Q: A lone tryptophan marks the binding site on this target, a Eubacteriales protein listed as Immunoglobulin, or possibly one domain of it.

Target: MTLTKVEQETIVLFNEAEATASVYTHNAALQRILLELCQSHPAQASRTEDNRHGGLTFEIPKKWVKIAPPRALSEAQKKVLEDMNRRNQERRK

Starting minibinder: SNYEPSLYFYYDENGNEFLVLEDEILDREVTDADIEAAIARFERRTGVEVTEPLEELEGVTYVIIESGDMWYVIMFSGNDILVMAREALPHQ

What evidence is there for judging changes?

A: All structures and binding effects here are predicted rather than measured. Each variant is built on and compared with the current lead, initially the starting minibinder. Changed residues belong to the binder, and their contact partners to the target.

Q: What do P5N and A88P do? Pro5 rests against Leu37 and that tryptophan, Trp64, while Ala88 meets Arg91.

A: They make a poorer predicted binder. Asn5 only grazes its partners, and Pro88 shifts to Arg92. Proline's ring may suit the nonpolar patch better than an amide.

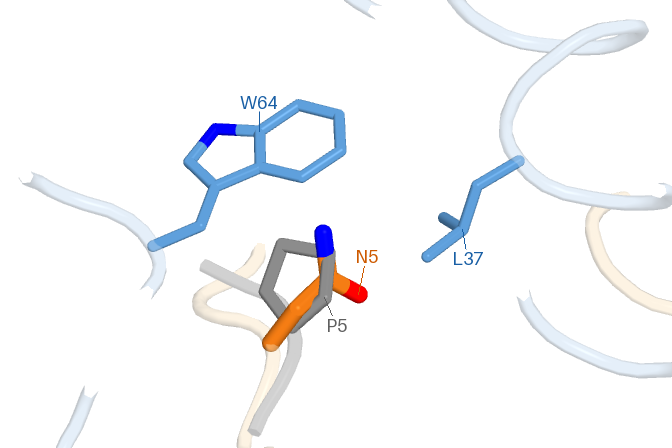
P5N beside target Leu37 and Trp64, with the old side chain gray, the new one orange and target residues blue. The close-ups each come from a single predicted structure, whose polar contacts are dashed; the description keeps to bonds found in a majority of the models.

Q: And E4I, F18Y and I25E? Glu4 brushes Lys63 and Trp64, Phe18 contacts Leu81 and Met84, and Ile25 meets Arg71.

A: A predicted loss. Tyr18 keeps its partners and adds a hydrogen bond to Asn85, but Ile4 and Glu25 have no stable contacts, which may outweigh it.

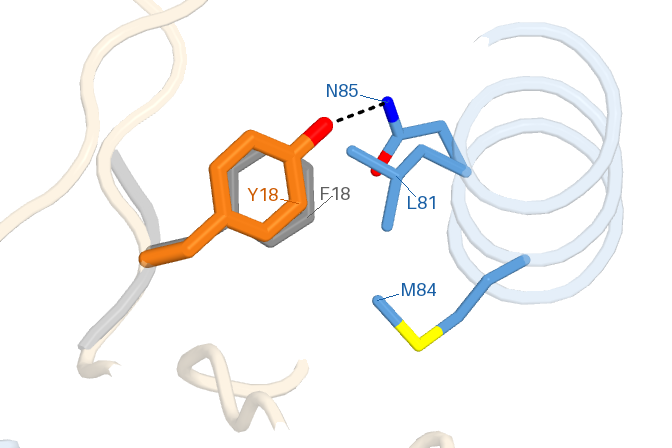
F18Y with target Leu81, Met84 and Asn85.

Q: What about F18V and L21A, which shrink that phenylalanine and a leucine lying against Ile33?

A: The pair is predicted to be harmful. Val18 holds only Leu81, and Ala21 scarcely reaches Ile33. These hydrophobic surfaces probably need larger side chains.

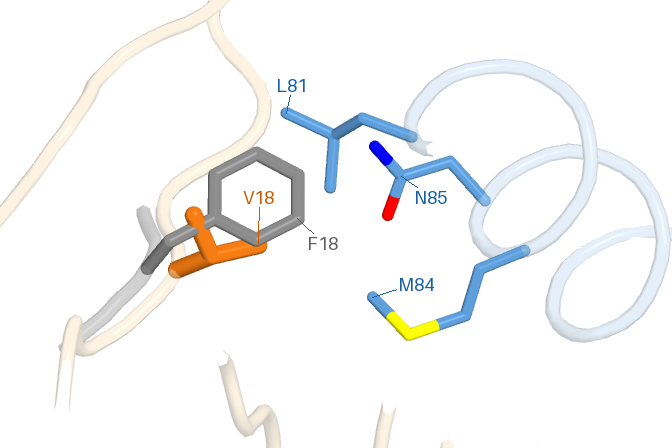
F18V with target Leu81, Met84 and Asn85.

Q: How do Y10E, V60F and L89N fare? Tyr10 contacts Leu73 and Leu81, Val60 meets Ala76, Gln77 and Val80, and Leu89 lies along Asn88, Gln89 and Arg92.

A: The predicted loss is large. Glu10 trades the leucines for Pro70 and Arg71, Phe60 loses Val80, and Asn89 nearly disengages. Lost hydrophobic packing is a plausible cause.

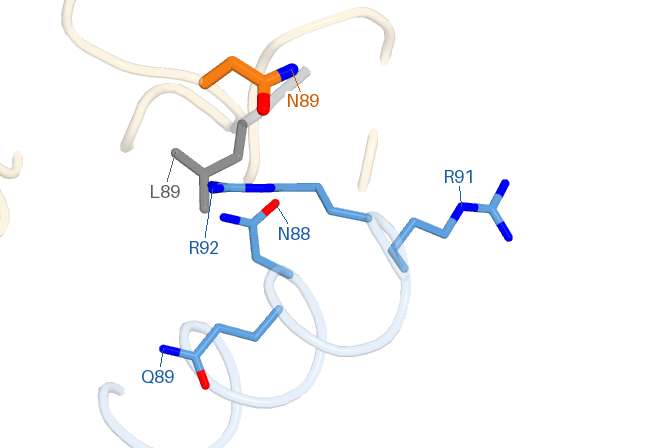
L89N with target Asn88, Gln89, Arg91 and Arg92.

Q: What of E4D with F9N? Glu4 makes only light contact, while Phe9 sits on Asn27 and Leu30.

A: This is a poorer predicted binder. Neither replacement keeps a steady contact, and binder Glu17 loses its hydrogen bond to Asn27. The ring probably helps by covering target Leu30.

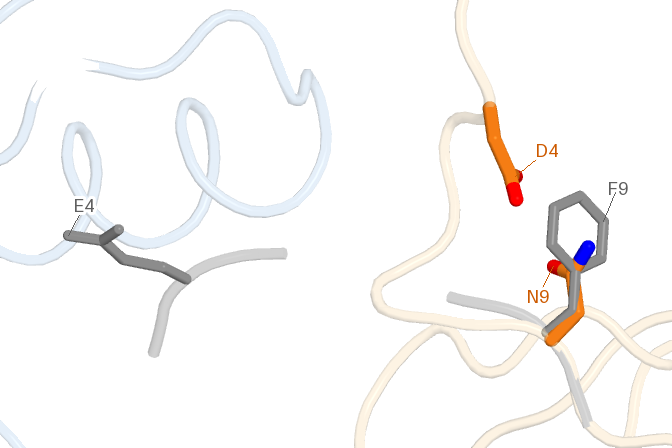
E4D and F9N, with the old binder overlaid on the new pose.

Q: And S6D with Y10W? Ser6 skims Trp64 and Lys66, and Tyr10 lies against Leu73 and Leu81.

A: A predicted gain, so this becomes the current lead. Trp10 keeps the leucines, adds Pro70 and hydrogen-bonds to Arg71's backbone, while Asp6 only brushes Lys66. The broader ring may explain the gain, though neither change is isolated.

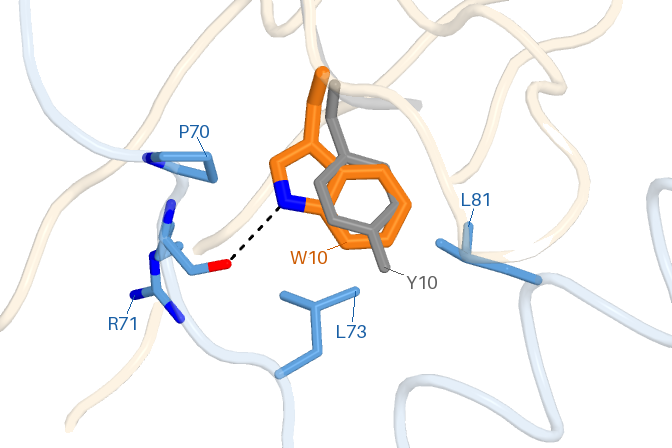
Y10W with target Pro70, Arg71, Leu73 and Leu81.

Q: What follows from Y8L, E55R and M75Q? Tyr8 leans on Lys66, Glu55 pairs with Arg87, and Met75 contacts Gln77, Val80 and Leu81.

A: A much poorer predicted binder. Leu8 loses Lys66, Arg55 puts positive charge beside Arg87, and Gln75 loses Leu81. Repulsion and reduced packing could both contribute.

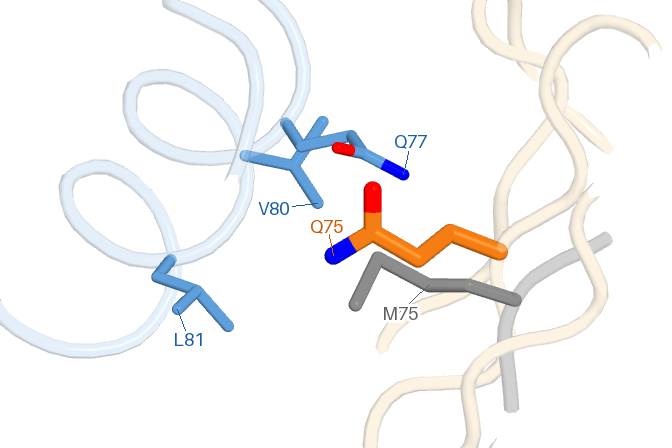
M75Q with target Gln77, Val80 and Leu81.

Q: What about Y8M and D69P, where Tyr8 meets Lys66 and Asp69 forms a salt bridge with Arg91?

A: They are predicted to be very harmful. Met8 hardly reaches Lys66, and Pro69 exchanges the bridge for contact with Arg32. A flat ring may support the target's lysine better than leucine or methionine does.

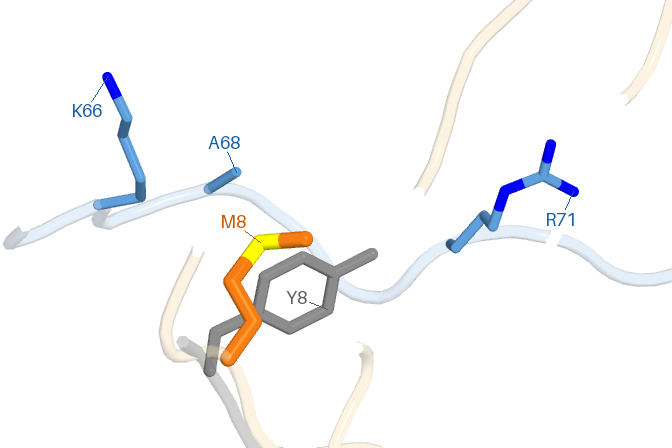
Y8M with target Lys66, Ala68 and Arg71.

Q: And F18Y with W71F? Phe18 touches Leu81 and Met84; Trp71 spans Met84, Arg87, Asn88 and Arg91.

A: The pair is predicted to be harmless, and the current lead stays. Both rings keep their packing partners. Tyr18 gains a hydrogen bond to Asn85 while Phe71 loses one to Asn88, so these effects may be small or may cancel.

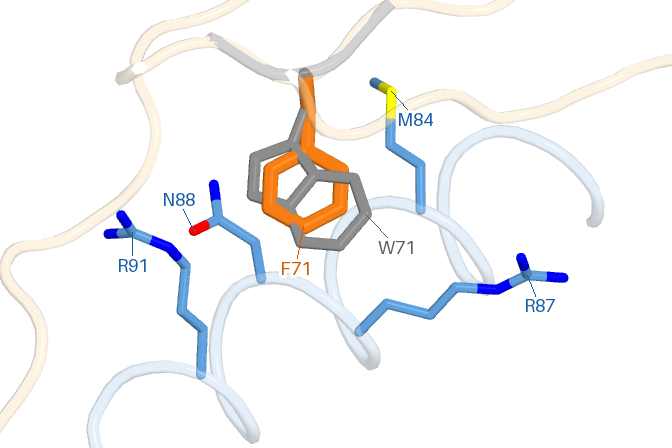
W71F with target Met84, Arg87, Asn88 and Arg91.

Q: How about L21P, D69A and H91F? Leu21 touches Ile33, while Asp69 and His91 make polar contacts with Arg91.

A: A predicted loss results. Pro21 still meets Ile33, but Ala69 disengages and Phe91 moves to Arg92. Losing the bonds to target Arg91 probably matters, and proline may strain the binder's strand.

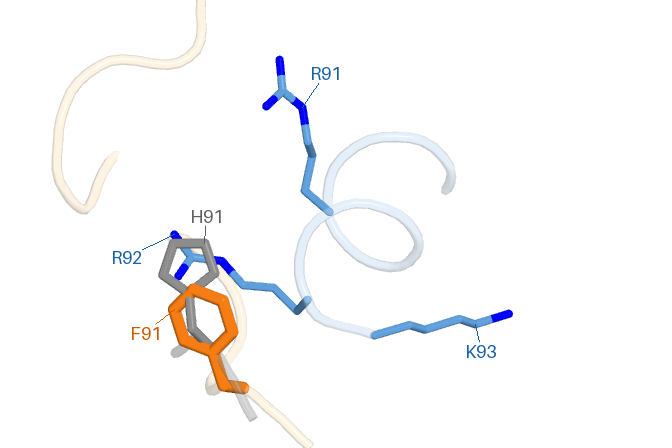
H91F with target Arg91, Arg92 and Lys93.

Q: What do E4P and E24K do? Glu4 now hydrogen-bonds to Trp64, and Glu24 grazes Arg71.

A: They bring a large predicted loss. Pro4 touches Trp64 without that bond, and Lys24 remains marginal to Arg71. Positive charge may be unwelcome there, but the contacts hardly explain so large an effect.

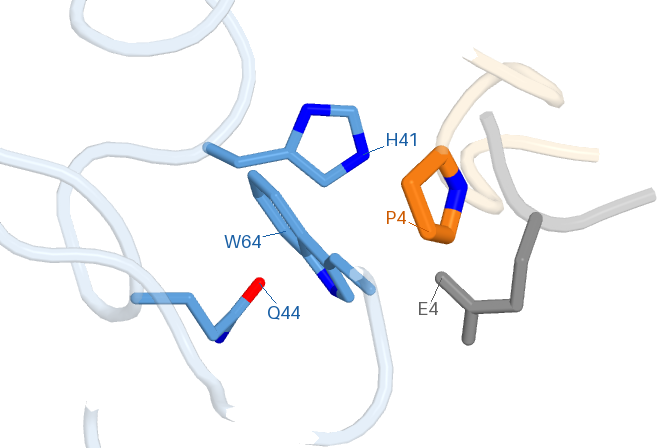
E4P with target His41, Gln44 and Trp64.

Q: And T46Y, E58D and M70D? Thr46 lightly touches Ile33 and Glu36, Glu58 pairs with Lys79, and Met70 contacts Ala29 and Arg32.

A: This is a better predicted binder and becomes the current lead. Tyr46 covers Ile33 and Leu37, Asp58 keeps the Lys79 bridge, and Asp70 forms one with Arg32. Added packing and charge pairing may both help, but no single change can take the credit.

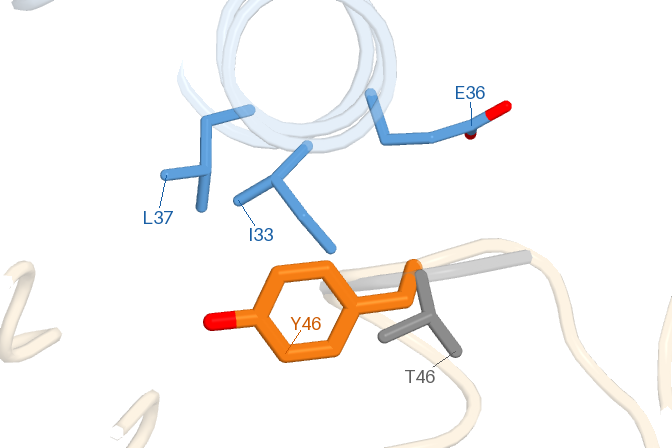
T46Y with target Ile33, Glu36 and Leu37.

Q: What of I64M and R86S? Ile64 sits against Asp83, Met84 and Arg87, and Arg86 hydrogen-bonds to Asn85.

A: They make a far poorer predicted binder. Both replacements keep those partners and add others, so their own contacts don't explain it. Nearby, binder Ala88 and Leu89 lose some packing.

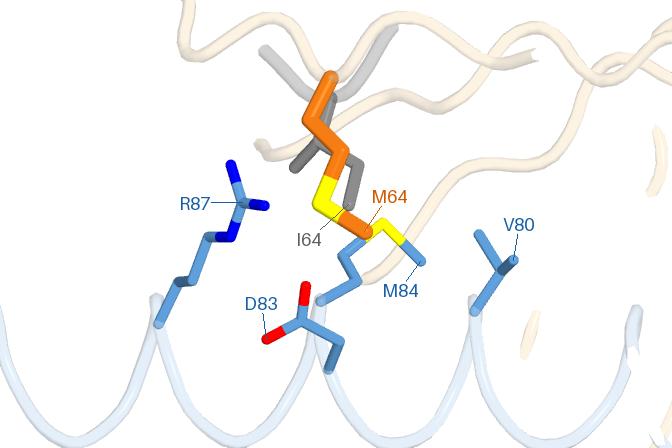
I64M with target Val80, Asp83, Met84 and Arg87.

Q: How do L21Q, E24K and L82N fare? Leu21 meets Ile33, and Leu82 rests on Arg71, which Glu24 only skims.

A: They are predicted to be strongly harmful. Gln21 retains Ile33, Lys24 has no stable partner, and Asn82 only brushes Arg71 and Leu73. Amides probably replace the leucines poorly, though E24K, present in another large loss, is also suspect.

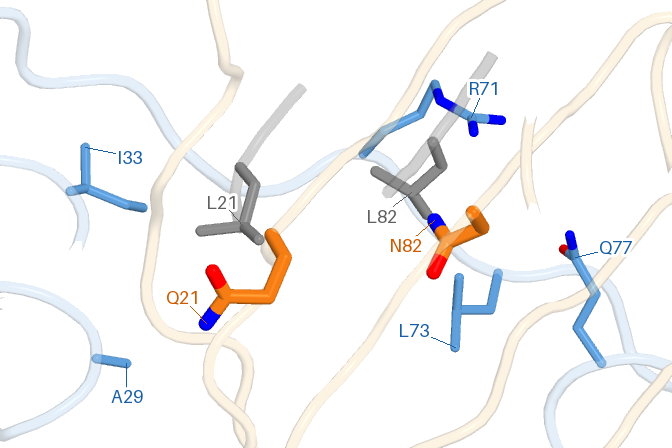
L82N and L21Q with target Ile33, Arg71 and Leu73.

Q: And L19W, I25W and E87V? Leu19 contacts Ala29 and Leu30, Ile25 now grazes Arg71, and Glu87 bonds with Arg32 and Asn88.

A: A large predicted loss. Trp19 adds Ile33, Trp25 gains nothing, and Val87 loses the Arg32 salt bridge and the backbone hydrogen bond to Asn88. Extra bulk apparently cannot make up for those bonds.

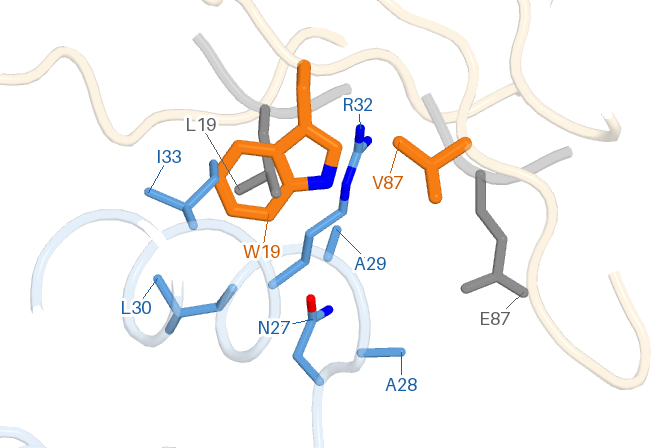
L19W and E87V with target Ala29, Leu30, Arg32 and Ile33.

Q: What about D23E, D58E and R86Q? Asp23 bridges Lys66 and Arg71, Asp58 pairs with Lys79, and Arg86 bonds to Asn85.

A: Together they are predicted to be harmful. The salt bridges survive and Gln86 adds a hydrogen bond to Asn88, although Glu23 no longer nestles against Arg71. The contacts offer no clear cause.

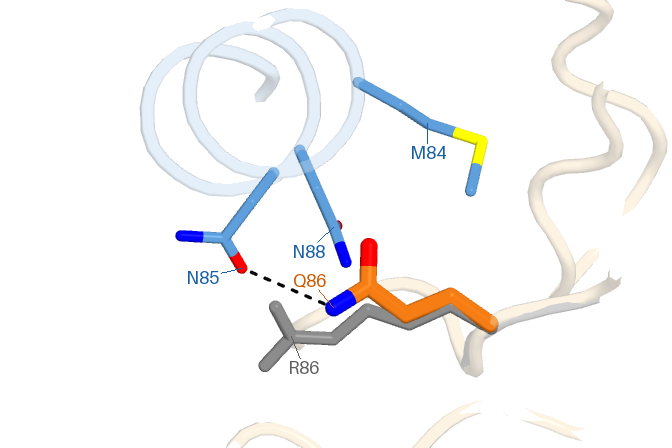
R86Q with target Met84, Asn85 and Asn88.

Q: And P5A with D23W? Pro5 touches Leu37 and Trp64, and Asp23 pairs with Lys66 and Arg71.

A: This variant is a much poorer predicted binder. Ala5 shifts to Ile33, and Trp23 lies against Arg71 and Leu73 without salt bridges. Binder Glu4, Asp6 and Leu7 also lose contacts, suggesting that a displaced loop compounds the missing charge.

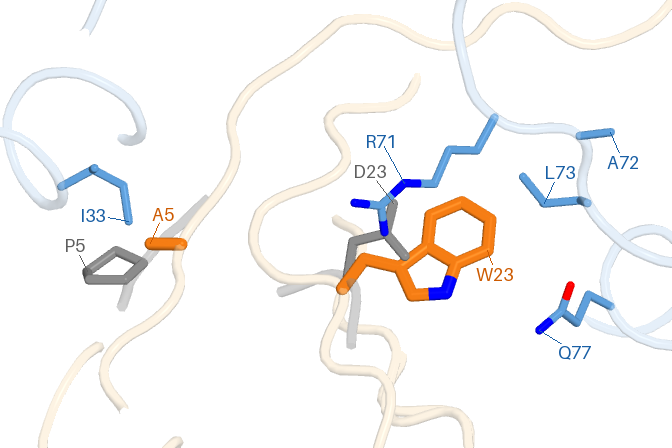
D23W and P5A near target Ile33, Arg71 and Leu73, with the old binder overlaid on the new pose.

Q: Which design comes out best overall?

A: The best predicted binder carries S6D, Y10W, T46Y, E58D and M70D: SNYEPDLYFWYDENGNEFLVLEDEILDREVTDADIEAAIARFERRYGVEVTEPLEELDGVTYVIIESGDDWYVIMFSGNDILVMAREALPHQ

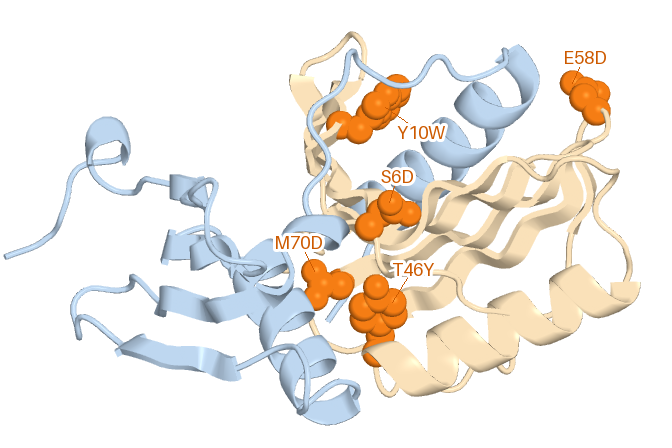
The final complex, with the target pale blue, the binder pale orange and side chains that differ from the start as orange spheres.

Q: So what does this target want from a binder?

A: Because changes come in groups, individual preferences are inferences. The predictions favor broad hydrophobic coverage. Binder Trp10, Phe18, Ile64, Met75 and an aromatic ring at 71 cover the target's Leu73, Val80, Leu81 and Met84. Binder Pro5, Phe9, Leu21 and Tyr46 cover its Leu30, Ile33, Leu37 and Trp64.

Around these patches, they favor acids facing the target's basic residues: binder Asp23 with Lys66 and Arg71, Glu55 with Arg87, Asp58 with Lys79, and Asp70 and Glu87 with Arg32. They also favor keeping binder Glu4 and Tyr8. They disfavor making the central hydrophobic side chains smaller or polar, placing positive charge near target arginines, and trading salt bridges for bulk.